# Designing a nanobody against a bacterial nucleotidyl transferase domain

The site posed a problem of mixed chemistry: a largely helical surface where alanines, leucines and a phenylalanine lay among acidic and basic side chains. A binder had to cover the nonpolar parts without leaving nearby charges buried and unpaired. The target was a bacterial polymerase nucleotidyl transferase domain-containing protein, possibly just one domain of it.

Target sequence: MLNPLAVIERHIAEIRALGARRIGVFGSFARSEAHDESDVDVYVEFEDEKRTYDNFFALHELLEKLLGRSVDLVTDKALTETKARLILPTVRYAAVHP

Starting nanobody: QVQLVESGGGLVRTGGSLRLSCAASGSISSNNLTKWYRQAPGLQREWIATIFFTGLSIYASSVEGRFTGSRENEETVYLYLNNLEPEDTAVYYCEVNDLGRGRTYWGQGTQVTVSS

The two are predicted to dock like this:
Amino acid sequence: MLNPLAVIERHIAEIRALGARRIGVFGSFARSEAHDESDVDVYVEFEDEKRTYDNFFALHELLEKLLGRSVDLVTDKALTETKARLILPTVRYAAVHP
Amino acid sequence: QVQLVESGGGLVRTGGSLRLSCAASGSISSNNLTKWYRQAPGLQREWIATIFFTGLSIYASSVEGRFTGSRENEETVYLYLNNLEPEDTAVYYCEVNDLGRGRTYWGQGTQVTVSS
């Protein structure tokens, strides 16, 4: 059974090395409604100087490798005000531990 | 200061292979990552690989399955380019993010040319 948040937390060092300040899951996995074929919805905030296309593409590839399935990766800057109000309260953030 | 030198580029036929290296002239913290980019004439620079200090590697979809990164030590990383195609022709650059020192280094690039 896939637990995306646990996987992300296990690999937080690599994720932060790509410039992620904060990362979490939302959508069906956050609601415990996911199926075997469900995409993983991931929300990320990058450090300002690290918010680049390259870091976004690298993080996306990393997450798909780690999770073994398609990932919809969304940044704070990609959300409309309306979507932010709907999505952000539902995000379950990865714990940041050494 | 630390200088990065890419090497191993050259002219190769379609289907051929090359090994690129990214070597630092000085000490790099063990907490580092190496990123590979390429830039073809008239195009924007494209990220193609990241080799993490943990041993994990990730690749852009355009090169996955054909390119493989490996780390020799903190100062030297290789990128193996297999099944090369003319579309892989570009200058290849490495970037090292030394997380322990908070420093980023770039190389000058090495030319890869793939002939049909």

Numbering runs sequentially along each chain, without an antibody scheme. All structures and binding changes came from computational prediction, and none was measured in the lab.

At the start, the binder's CDR2 lay against target A13, E14, L18, A58, L62 and K65, while CDR1 and CDR3 flanked target A17. Framework W47 covered target D54, F57, A58 and E61. Each variant was made from the best design so far and compared with it.

1. Changing I to R at position 58 and L to V at position 99 seemed to hurt predicted binding badly. Binder I58 had rested on target A58 and L62, and L99 on target A17, but the variant could not be placed with confidence. A long, charged arginine may have suited that nonpolar patch poorly, though the substitutions were not separated.

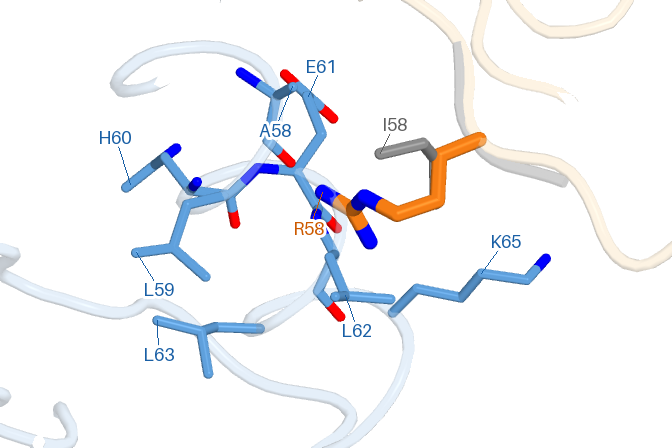
I to R at position 58, overlaid on the earlier pose near target A58, E61 and L62, with the old side chain gray, the new one orange and target residues blue. Here and below, any dashes link polar atoms that lie close in one sampled model; the text goes by what most predictions agree on, which may be fewer bonds.

2. Our model suggested that T to Y at position 104 hindered recognition of the target. This CDR3 threonine had no steady contact, whereas tyrosine hydrogen-bonded to target K50. The contacts did not explain the loss, but an added hydrogen bond evidently guaranteed nothing.

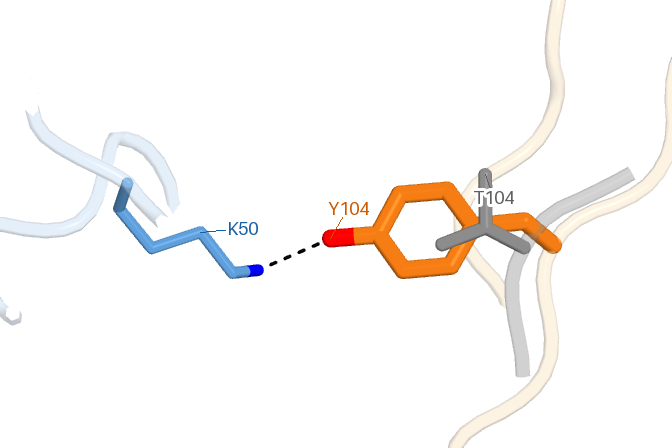
T to Y at position 104, with target K50.

3. The substitution was I to V at position 58, and the predicted hold on the target was tighter. Valine kept the packing on target A58 and L62 and added E61, while binder Y37 gained a hydrogen bond to target D54. Removing one carbon may have let the framework settle more snugly. V58 was carried forward.

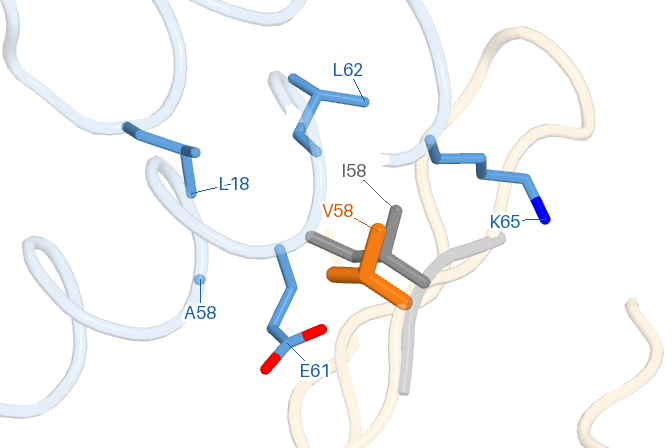
I to V at position 58, among target L18, A58, E61, L62 and K65.

4. Changing F to V at position 52 and L to E at position 99 appeared to do great harm to modelled binding. Binder F52 had spanned target E14, L18 and L62, but valine reached only E14. Binder E99 traded packing on target A17 for a salt bridge with K50. The new ion pair probably could not repay the lost nonpolar contact.

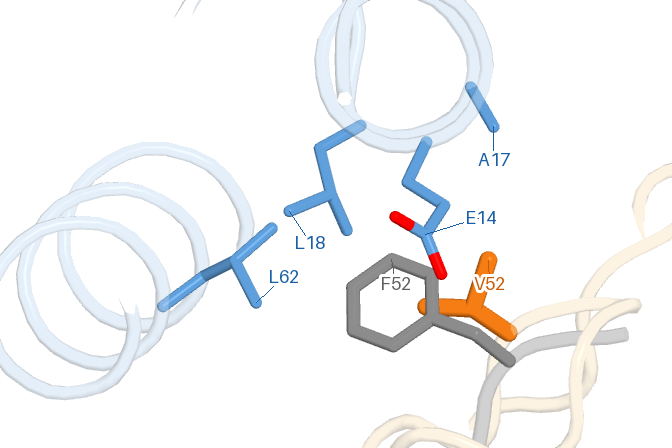
F to V at position 52, near target E14, A17, L18 and L62.

5. The model indicated that N to L at position 97 weakened recognition. Neither side chain touched the target steadily. Binder S57 gained a backbone hydrogen bond to target K65, but binder Y37 lost its bond to target D54, so the effect may have been indirect.

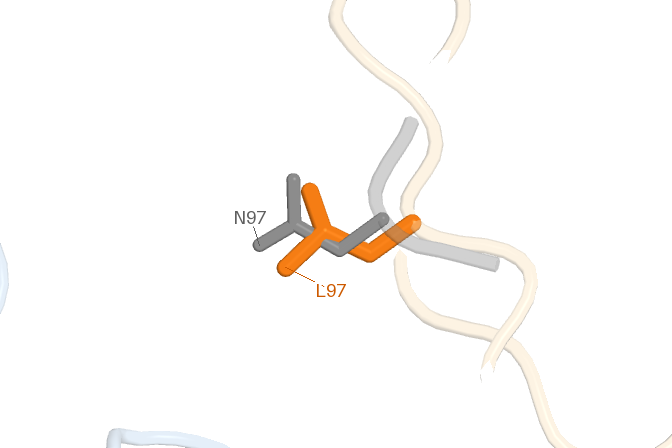
N to L at position 97, with no target residue close enough to draw.

6. With T to S at position 54 and Y to E at position 59, the computed hold was tighter. Serine kept threonine's hydrogen bond to target E14 but not its packing, and binder F53 now leaned on E14. Binder S57 formed the backbone bond to target K65, while position 59 only grazed target E61, before and after. Losing a methyl group may have helped CDR2 seat itself, although neither substitution was tested alone. Both were kept.

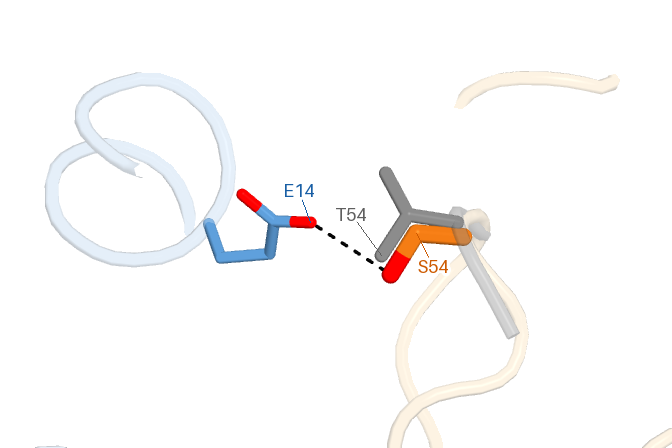
T to S at position 54, beside target E14.

7. Changing L to D at position 33 and T to P at position 50 seemed to hurt predicted binding severely. Binder L33 had covered target A17, and T50 had brushed target L18 and A58. No reliable pose emerged. Aspartate may have put charge against a nonpolar spot, or proline may have distorted the strand entering CDR2.

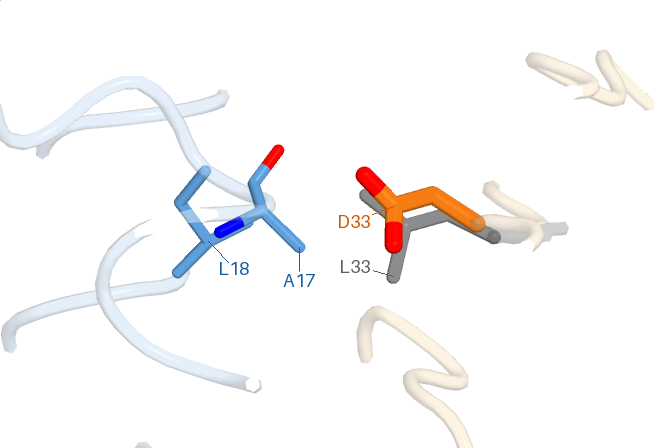
L to D at position 33, overlaid on the earlier pose near target A17 and L18.

8. Our model suggested that S to A at position 57, N to D at position 97, R to S at position 101 and T to Y at position 104 together enhanced recognition. Binder D97 made a salt bridge with target K50, where asparagine had made no steady contact. Binder A57 kept the backbone bond to target K65, Y104 skimmed target K50, and position 101 stayed clear. Binder E64 also left the like-charged target E61, on which W47 now packed. Better charge pairing was a plausible cause, but no substitution could claim the credit. All were carried forward, including the tyrosine that had hurt alone.

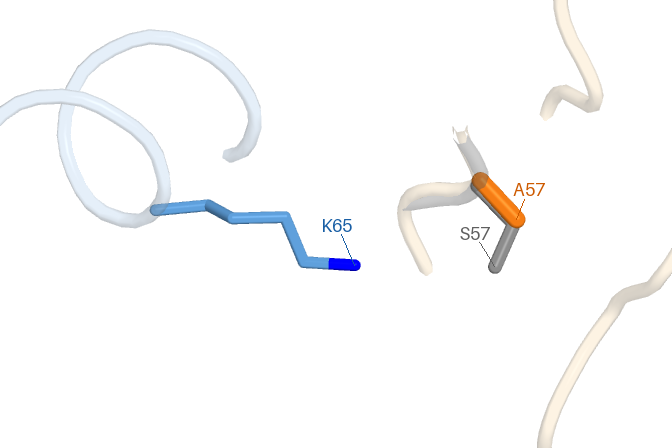
S to A at position 57, with target K65.

9. The substitutions were F to L at position 52 and V to I at position 58, and the predicted hold was much looser. Leucine retained phenylalanine's partners, and isoleucine added target F57 to valine's. However, binder Y37 lost its contact with target D54, and W47 came off target A58. The extra bulk at position 58 may have displaced the framework, with the smaller side chain at 52 possibly contributing.

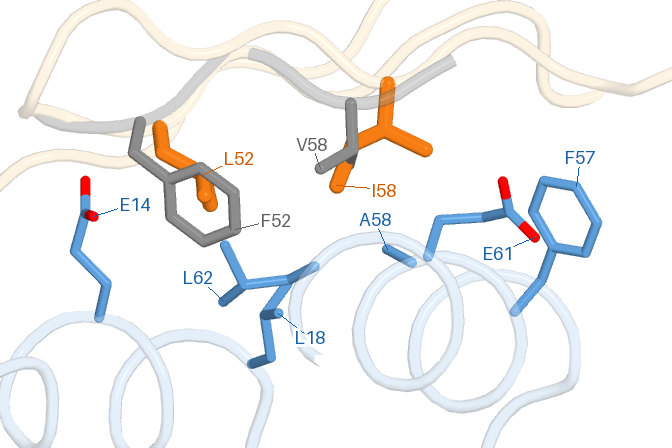
V to I at position 58 and F to L at position 52, with target E14, L18, F57, A58, E61 and L62.

10. Changing F to L at position 52, L to F at position 56, A to V at position 57 and L to T at position 99 appeared to hurt computed binding. Binder positions 52 and 99 kept their partners, while F56 left target E14 for E61, L62 and K65. Binder V57 lost the backbone bond to K65. Y37 and W47 again lost target D54 and A58, this time with binder V58 intact, hinting that L52 could be involved.

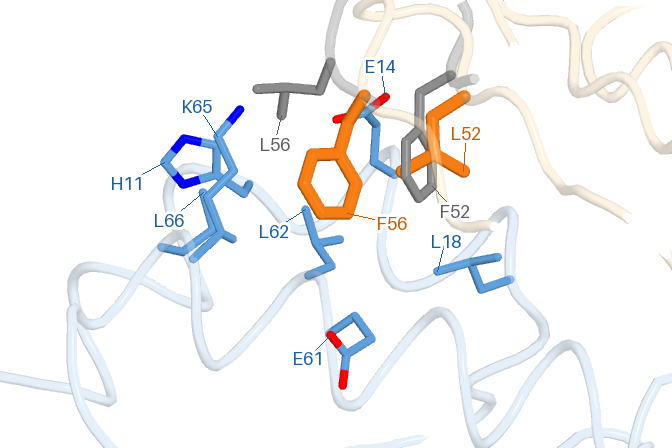
F to L at position 52 and L to F at position 56, near target E14, L18, E61, L62 and K65.

11. The model indicated that F to N at position 52, F to V at position 53, V to M at position 58 and L to M at position 99 greatly hindered recognition. The original residues had covered much of the nonpolar surface, including target A13, A17, L18, A58 and L62. The variant had no trustworthy pose, perhaps because both aromatic rings were removed at once.

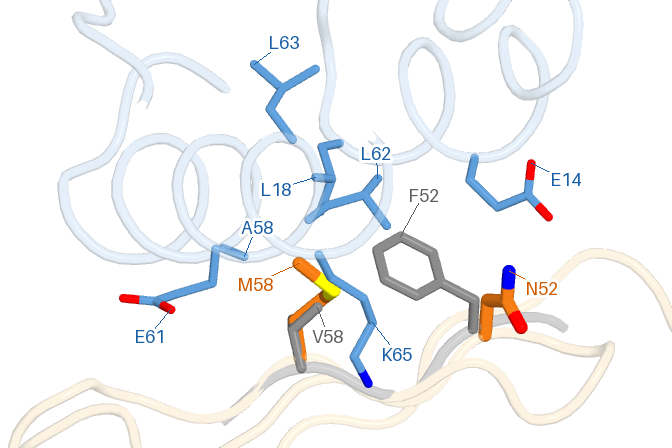
V to M at position 58 and F to N at position 52, overlaid on the earlier pose near target E14, L18, A58 and L62.

12. With L to R at position 56, the modelled hold was far looser. Leucine had packed on target E14, and arginine might have paired with that acid, yet no confident placement was found. Its charge may have been unwelcome so near target L62 and K65.

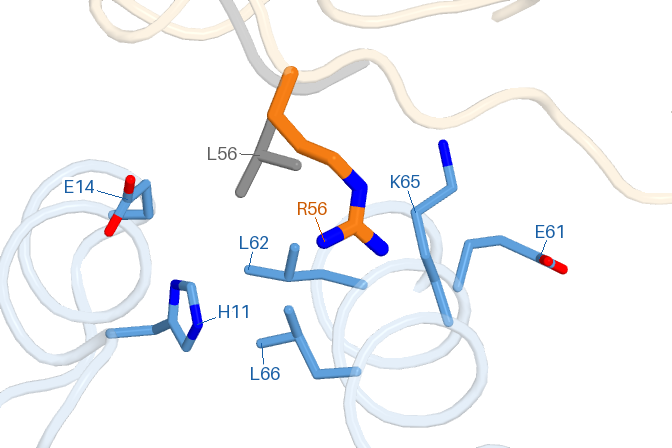
L to R at position 56, overlaid on the earlier pose near target H11, E14, L62 and K65.

13. Changing L to I at position 33 and F to G at position 52 seemed to damage predicted binding heavily. Isoleucine still covered target A17, but glycine lost target L18 and L62 and hardly reached E14. Binder F53 and S54 gained backbone hydrogen bonds to E14, which apparently could not make up for the missing ring.

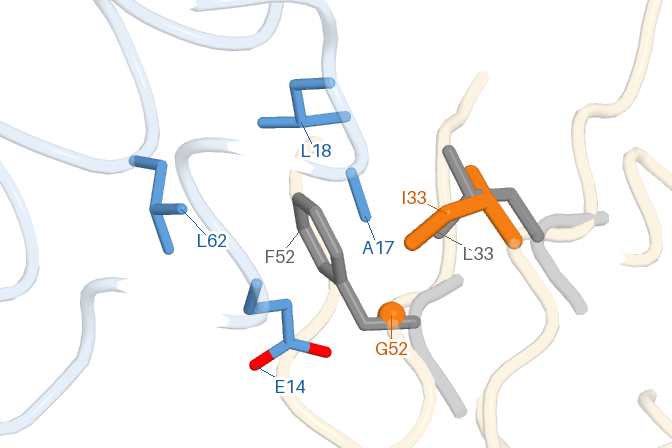
L to I at position 33 and F to G at position 52, with target E14, A17, L18 and L62.

14. Our model suggested that L to P at position 56 strongly hindered recognition. Leucine had lain against target E14, whereas the proline variant gave no dependable pose. Proline restricts the backbone and lacks an amide hydrogen, so it may have deformed CDR2.

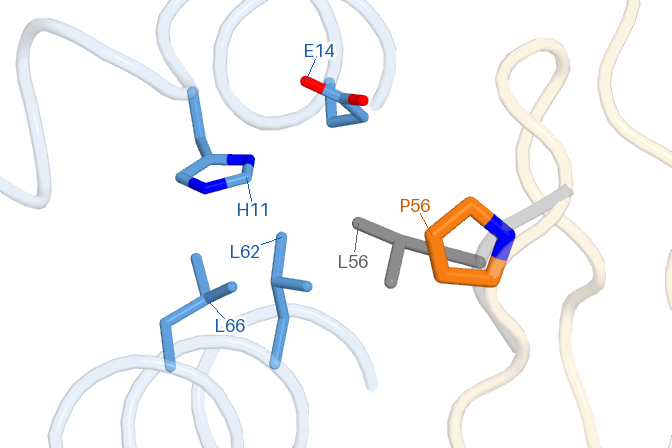
L to P at position 56, overlaid on the earlier pose near target H11, E14, L62 and L66.

15. The substitutions were F to H at position 53, L to I at position 56, A to E at position 57 and E to Y at position 59, and the predicted hold was much looser. The binder adopted a different pose. H53 lost target A13, E14 and A17, and E57 lost the backbone bond to target K65. Binder I56 moved from target E14 to E61, and Y59 grazed target A17. So broad a rearrangement could not be traced to one substitution.

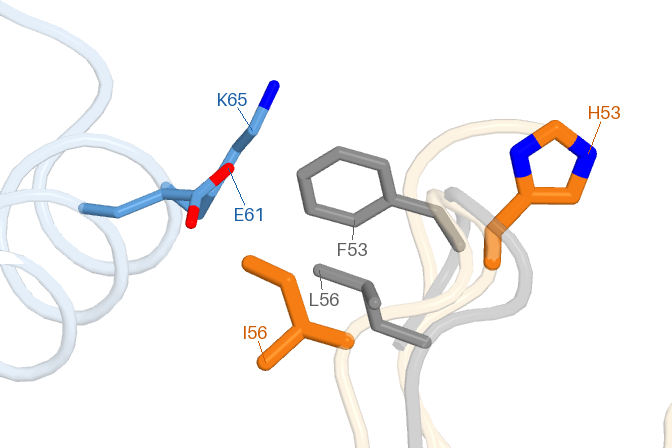
L to I at position 56 and F to H at position 53, with the old binder overlaid on the new pose near target E61 and K65.

16. Changing V to I at position 58, E to Y at position 59, S to R at position 101 and Y to T at position 104 appeared to hurt computed binding greatly. These returns to the starting residues barely altered their own contacts. Elsewhere, binder K35 lost its salt bridge and Y37 its hydrogen bond to target D54, and binder A57 lost its bond to target K65. Binder E64 again approached target E61. The reverted positions probably mattered through how they seated their neighbours.

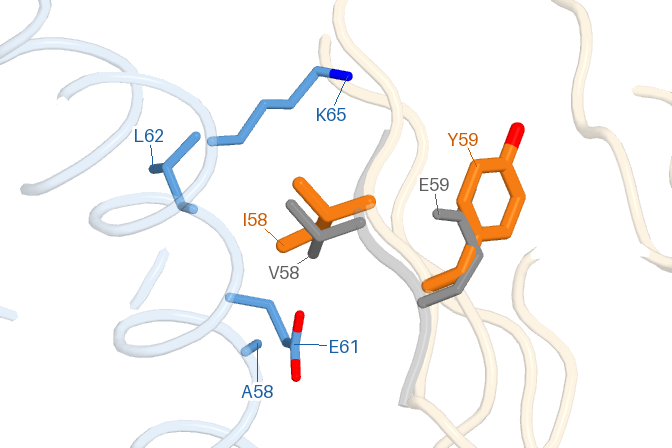
V to I at position 58 and E to Y at position 59, with target A58, E61, L62 and K65.

The best design overall was variant 8, carrying S54, A57, V58, E59, D97, S101 and Y104. It was predicted to bind far better than the start, with a confidently modelled interface.

Final nanobody: QVQLVESGGGLVRTGGSLRLSCAASGSISSNNLTKWYRQAPGLQREWIATIFFSGLAVEASSVEGRFTGSRENEETVYLYLNNLEPEDTAVYYCEVDDLGSGRYYWGQGTQVTVSS

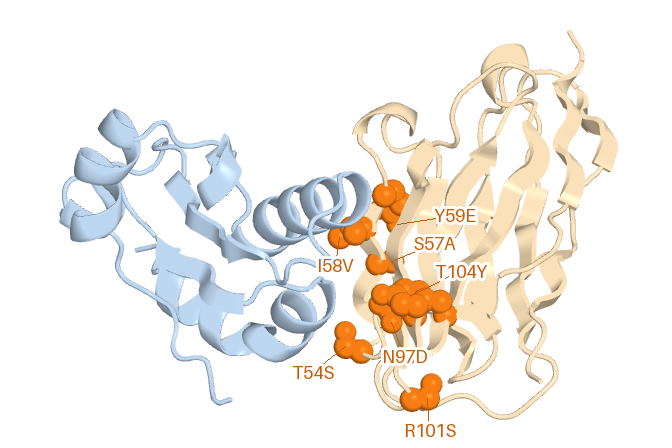
The final complex, with the target pale blue, the binder pale orange and side chains differing from the start as orange spheres.

The predictions favored a close-fitting nonpolar centre: phenylalanine at binder position 52 over target L18 and L62, another at 53 over A13 and A17, a compact valine at 58 against A58, and W47 alongside. Leucines at binder positions 33 and 99 covered target A17, and one at 56 rested on E14. Around this centre, the favored design paired binder K35 and Y37 with target D54, an acid at 97 with K50, a small hydroxyl side chain at 54 with E14, and the backbone of 57 with K65. The predictions argued against arginine or proline at position 56 and leucine at 97. Less directly, since the substitutions came in groups, they disfavored shrinking F52, adding bulk at 58, or trading nonpolar packing for charge.